# Shaping a minibinder against an Rv0121-family enzyme

The site on this Streptomycetaceae protein, a probable F420-dependent enzyme of the PPOX class (Rv0121 family), mixes charged side chains, nonpolar surface and exposed backbone. A binder must cover the greasy parts while compensating polar groups for the water they lose. Every structure and binding change here is computed by a model, and none is measured.

Target sequence: MKLASADARTRFASSPVARLATAGADGVPHVVPITFAISGDAVFFAIDHKPKTSWNLRRLRNIRENPHVAVLVDHYAPDWSTLWWSRGDGQAEVWDSGDDRLKAVELLQGKYEQYRDHPPEGPVVIVRVEHWSGWAFTG

Starting 72-residue minibinder: NEFETVTEEEHEEIIRELEELLEKMRKSGKSDDDYRIIESLYSKLQKQKSRYVTKAELENIREFVERVEAKQ

Here is the predicted structure of the unmutated complex.
Amino acid sequence: MKLASADARTRFASSPVARLATAGADGVPHVVPITFAISGDAVFFAIDHKPKTSWNLRRLRNIRENPHVAVLVDHYAPDWSTLWWSRGDGQAEVWDSGDDRLKAVELLQGKYEQYRDHPPEGPVVIVRVEHWSGWAFTG
Amino acid sequence: NEFETVTEEEHEEIIRELEELLEKMRKSGKSDDDYRIIESLYSKLQKQKSRYVTKAELENIREFVERVEAKQ
């Protein structure tokens, strides 16, 4: 059953992790898991600290070349009557520094205790979701 | 401000509302997807401090609660 936009968003918000889809100028898709927080229609995640070359990660390069992205959450269990997925389609922006970045990190720390011990040092990516869609086997 | 967080009183209030809704749903024998989502939100909010819950999220939670209540 197709989910209403608000219900898809609610299921997305209740989930611990998501998948991020990006594609750069060449159109080649790239999909990776993300830890995320959400507020309104903003889905955001932090780039974990790695060697300086990590700023050239495929997802960051893709977003800078093409801001259109999708985020996906799904629920799978052997009881298929409980299956659902939720997808946000929107545009990403990158916050390298500033008070807004720090606030986003604080919200991520509220969801993931691991980020309290080791605050992410890289940029925060903000996905401005323009359209929520989803499906559930039954309501 | 899209990241403005809720007060302690607002946080406690929504937790009580979720708890009351869960009890109503249990008494009516509900165990559908809506019940599981409300239960997940309740558990999550009980573990979070108010400074980690945005007003925008609270508004979305209230809208979902209203939709669930309309089905009861």

Each step alters the current lead, the best binder so far. Substitutions carry forward only when they produce a new lead.

## Helix 2 and the flanking contacts

Q: Binder R36, in helix 2, grazes target T82. Does R36Q disrupt association?

A: Yes, predicted association weakens. Q36 finds no lasting partner, though so marginal a lost contact hardly explains the decline.

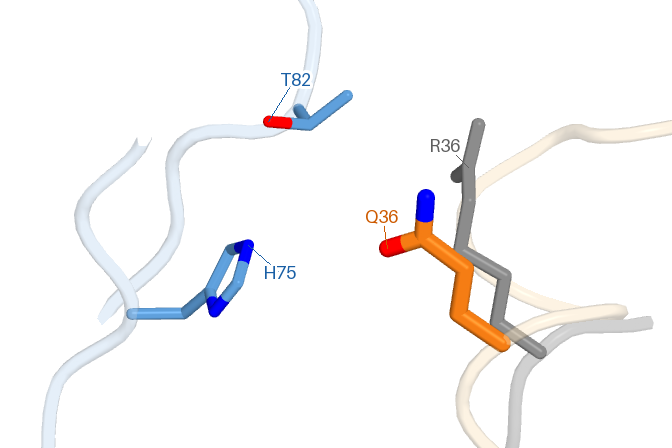
R36Q near target H75 and T82, with the old side chain gray, the new one orange and target residues blue. The close-ups each come from a single predicted structure, whose polar contacts are dashed; some don't hold up in repeat predictions, and the text doesn't count them.

Q: Binder loop residue T5 brushes target K103 and L107. In helix 3, F64 rests on target T10, while R67 touches target A6 and pairs with D7. If I introduce T5A+F64S+R67V, does binding go down?

A: Yes, predicted binding drops sharply, and no reliable pose emerges. Stripping helix 3 of a ring and a salt bridge may be responsible, but no substitution is isolated.

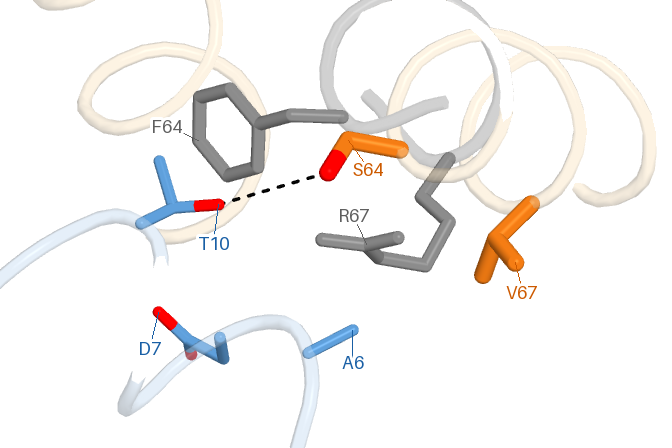
F64S and R67V near target A6, D7 and T10.

Q: Binder K44, in helix 2, hydrogen-bonds to the backbone of target A13. What is the net effect of K44Q?

A: A large predicted gain, making this the current lead. Q44 bonds to the backbones of target A13 and S14 and nestles against S14. A neutral amide probably suits this exposed backbone better than a charged amine. Binder L41, Q48 and Y52 gain contacts with target S14, G110 and Q109, respectively, while F3 leaves target S39 and R67 leaves target A6.

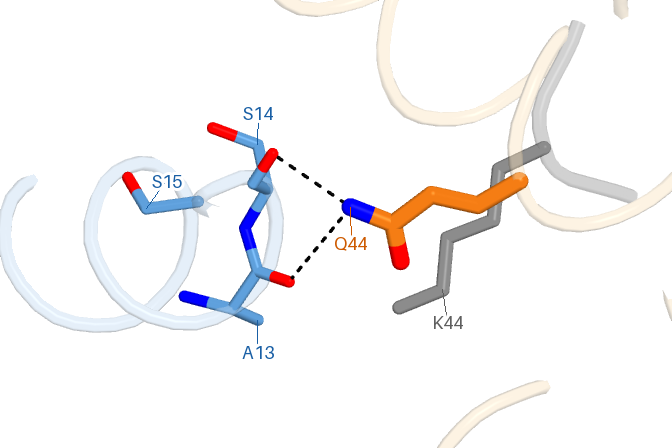
K44Q beside target A13, S14 and S15.

Q: Binder loop residue E2 pairs with target R128 and bonds through its backbone to target S39. Q44 holds target A13 and S14, and R67 pairs with target D7. Does E2K+Q44F+R67E disrupt association?

A: Yes, modelled association suffers badly, with no dependable pose. Two charge reversals could turn attraction into repulsion, and phenylalanine lacks the amide's hydrogen bonds. Their shares are unknown.

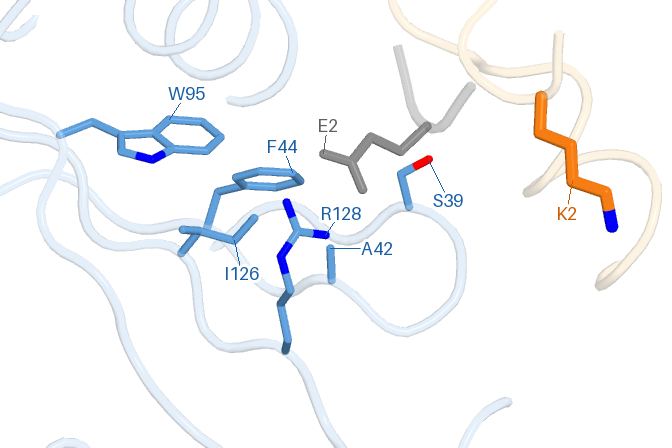
E2K, laid onto the earlier design's pose, near target S39, F44 and R128.

Q: Binder D33, in helix 2, lies against target R11 in a salt bridge. If I introduce D33N, does binding go down?

A: No, predicted binding holds steady, and the lead keeps D33. N33 instead touches target T82 and bonds to its backbone, apparently an even trade.

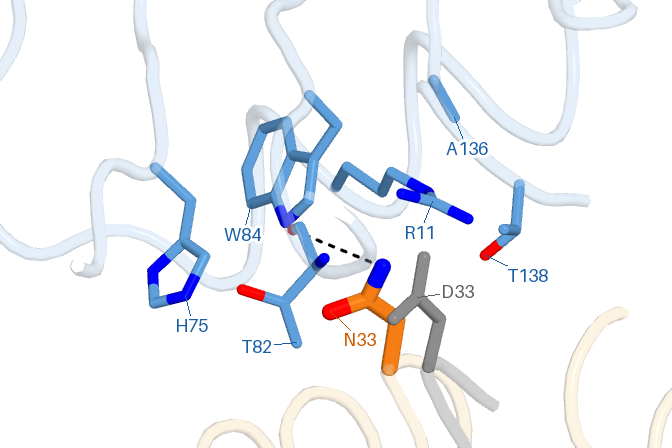
D33N near target R11, T82 and W84.

## The loops

Q: Binder F3 sits among target F44, W95, D100, K103, A104 and L107. What is the net effect of F3K?

A: A large predicted loss, with no trustworthy pose. Burying a charge in this largely nonpolar pocket is probably costly.

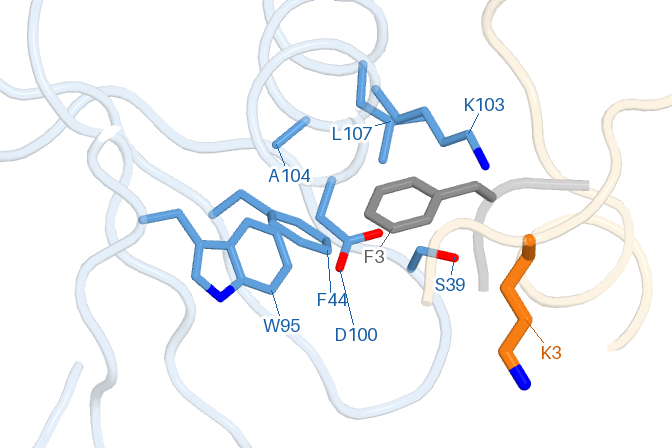
F3K among target F44, W95, K103 and L107.

Q: Binder F3 occupies that pocket, Q44 bonds to target A13 and S14, and A56 in helix 3 skims target S39 and G40. Does F3W+Q44Y+A56L disrupt association?

A: Yes, predicted association is severely disrupted. W3 keeps most pocket contacts and L56 meets target G40, but Y44 moves to target K111, and binder E57 slips off target I38 and S39. Losing the amide's bonds is one plausible cause among several.

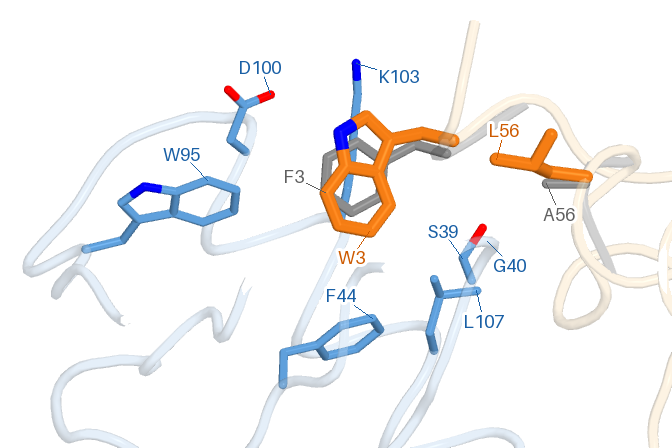
F3W and A56L with target G40, F44, W95 and L107.

Q: Binder loop residue T54 hydrogen-bonds to target S39 and fits against S39 and L107. If I introduce T54R, does binding go down?

A: Yes, computed binding falls steeply, leaving the pose uncertain. Arginine is probably too long for this niche.

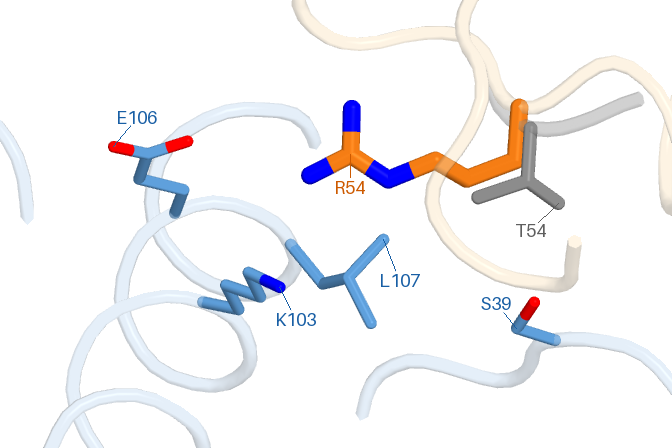
T54R near target S39 and L107.

## Along helices 2 and 3

Q: Binder I37, in helix 2, leans on target R11 and W84. What is the net effect of I37V?

A: Essentially none is predicted, so the lead stands. V37 keeps target R11 but loses W84, suggesting that the extra carbon adds little.

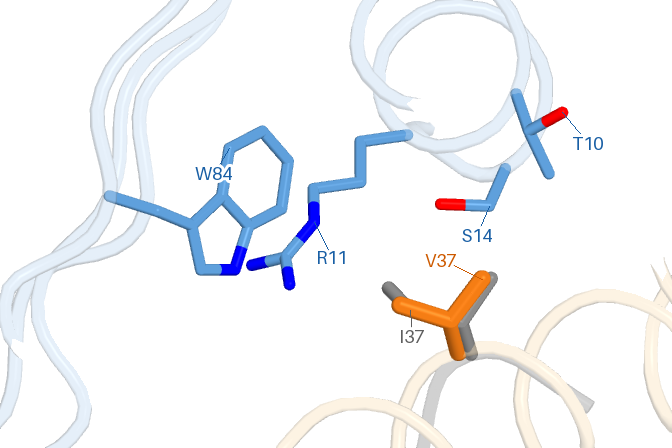
I37V near target R11 and W84.

Q: Binder E57, in helix 3, pairs with target R9, touches I38 and S39, and bonds to the G40 backbone. Does E57F disrupt association?

A: No, predicted association is about the same, and E57 stays. F57 retains only target I38, but binder N60 and Q48 gain hydrogen bonds to target R9 and G110, which may compensate.

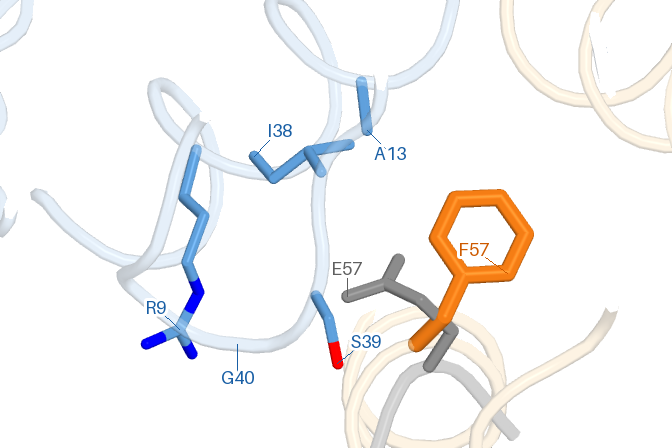
E57F near target R9, I38 and G40.

Q: Binder N60, in helix 3, rests against target R9. If I introduce N60Q, does binding go down?

A: Yes, predicted binding drops greatly. Q60 still touches target R9, but Q44 loses its bond to target A13, and E57 pulls away from target I38 and S39. The extra length may nudge the binder out of register.

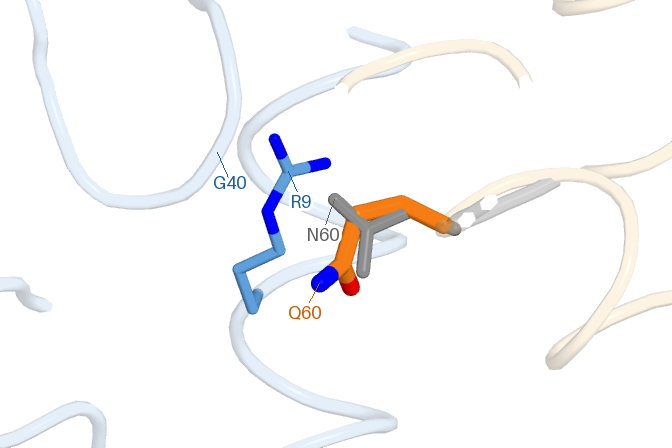
N60Q beside target R9 and G40.

Q: Binder E57 still engages target R9, I38, S39 and G40. What is the net effect of E57L?

A: No clear change is predicted, and the lead remains. L57 only skims the target, while binder N60 and E63 form polar contacts with target R9. Neighbors again seem to cover for the glutamate.

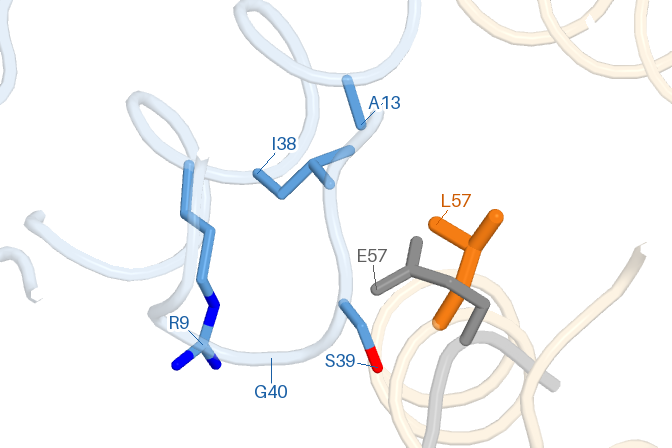
E57L near target R9, A13 and I38.

Q: Binder K47, in helix 2, has no persistent target partner. Does K47A disrupt association?

A: Yes, modelled association weakens. A47 just brushes target G110 and R116, and the contacts do not explain the loss.

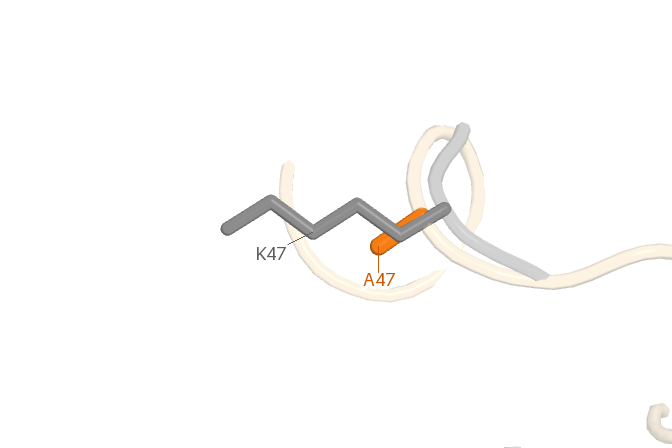
K47A, with no target residue close enough to draw.

## Across the helices and loops

Q: Binder R36 grazes target T82, I37 meets target R11 and W84, and loop residue Y52 covers target E106, Q109 and G110. If I introduce R36Q+I37V+Y52H, does binding go down?

A: No, predicted binding goes up, and all three enter the current lead. Q36 touches target H75 and hydrogen-bonds to W84, V37 keeps both partners, and H52 sits on target G110. Binder D34 gains a salt bridge to target R11. Since R36Q alone hurts and I37V alone is neutral, the benefit may come from Y52H or from the combination.

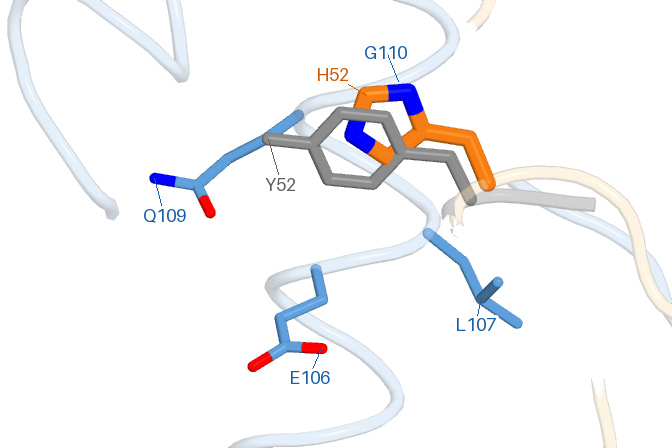
Y52H near target E106, Q109 and G110.

Q: Binder L41, in helix 2, touches target S14, while E57 and R67 pair with target R9 and D7. What is the net effect of L41K+E57F+R67K?

A: A heavy predicted loss, without a credible pose. E57F alone is tolerated in an earlier lead, so suspicion falls on the lysines or the combination.

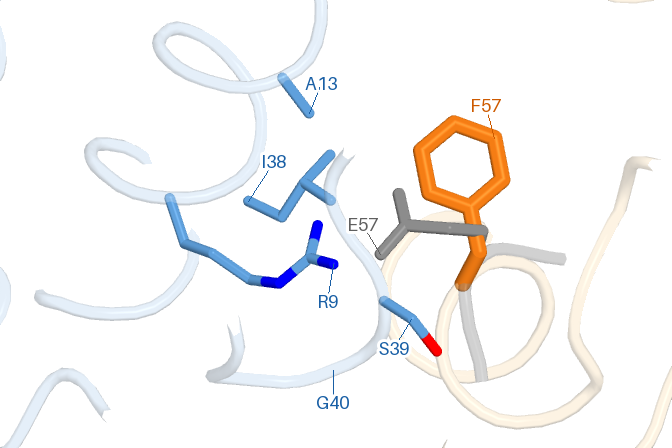
E57F with target R9, I38 and S39.

Q: Binder D33 engages target R11, T82 and T138, T54 fits against target S39 and L107, and F64 covers target D7 and T10. Does D33L+T54Y+F64Y disrupt association?

A: Yes, predicted association is far weaker, and the pose is unresolved. Crowding at binder position 54 would echo T54R, although the other substitutions could contribute.

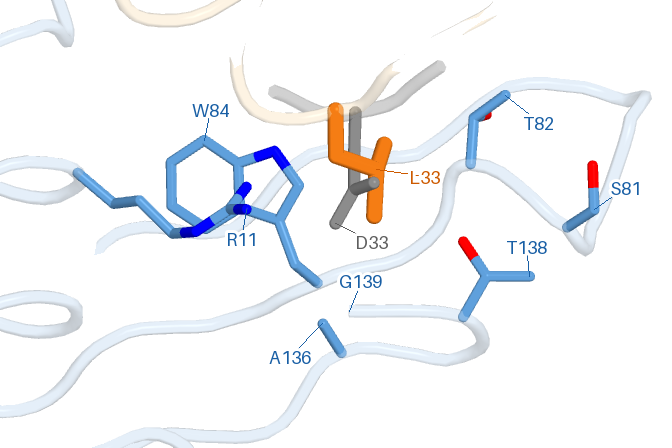
D33L near target R11, T82 and T138.

Q: Binder E2 pairs with target R128 and bonds through its backbone to target S39. If I introduce E2I, does binding go down?

A: No, computed binding rises, giving a new lead. I2 keeps the backbone bond and settles against target F44. Extending the nonpolar contact beside binder F3 probably outweighs the lost salt bridge.

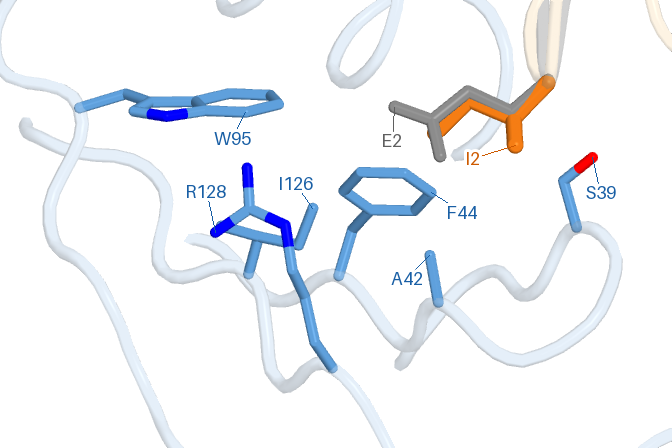
E2I near target S39, F44 and R128.

## The whole interface

The best design carries E2I+R36Q+I37V+K44Q+Y52H. It is predicted to bind far better than the start, through a confidently modelled interface.

Final sequence: NIFETVTEEEHEEIIRELEELLEKMRKSGKSDDDYQVIESLYSQLQKQKSRHVTKAELENIREFVERVEAKQ

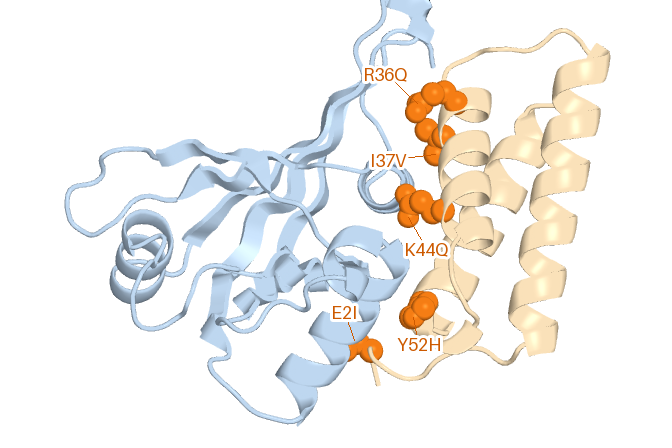
The final complex, with the target pale blue, the binder pale orange and side chains that differ from the start as orange spheres.

The predictions favor nonpolar side chains at binder positions 2 and 3, against the patch around target F44, W95 and L107. They also favor glutamine at binder position 44 to bond with the backbone of target A13 and S14, compact T54 beside target S39, and short N60 beside target R9. Binder Q36, V37 and H52 are supported as a set, while position 57 accepts glutamate, leucine or phenylalanine, and position 33 aspartate or asparagine.

In the binder, the predictions discourage lysine at position 3, longer side chains at 54 or 60, and trimming K47. On weaker evidence from combined substitutions, they also argue against rings at position 44 and for keeping L41, F64 and R67.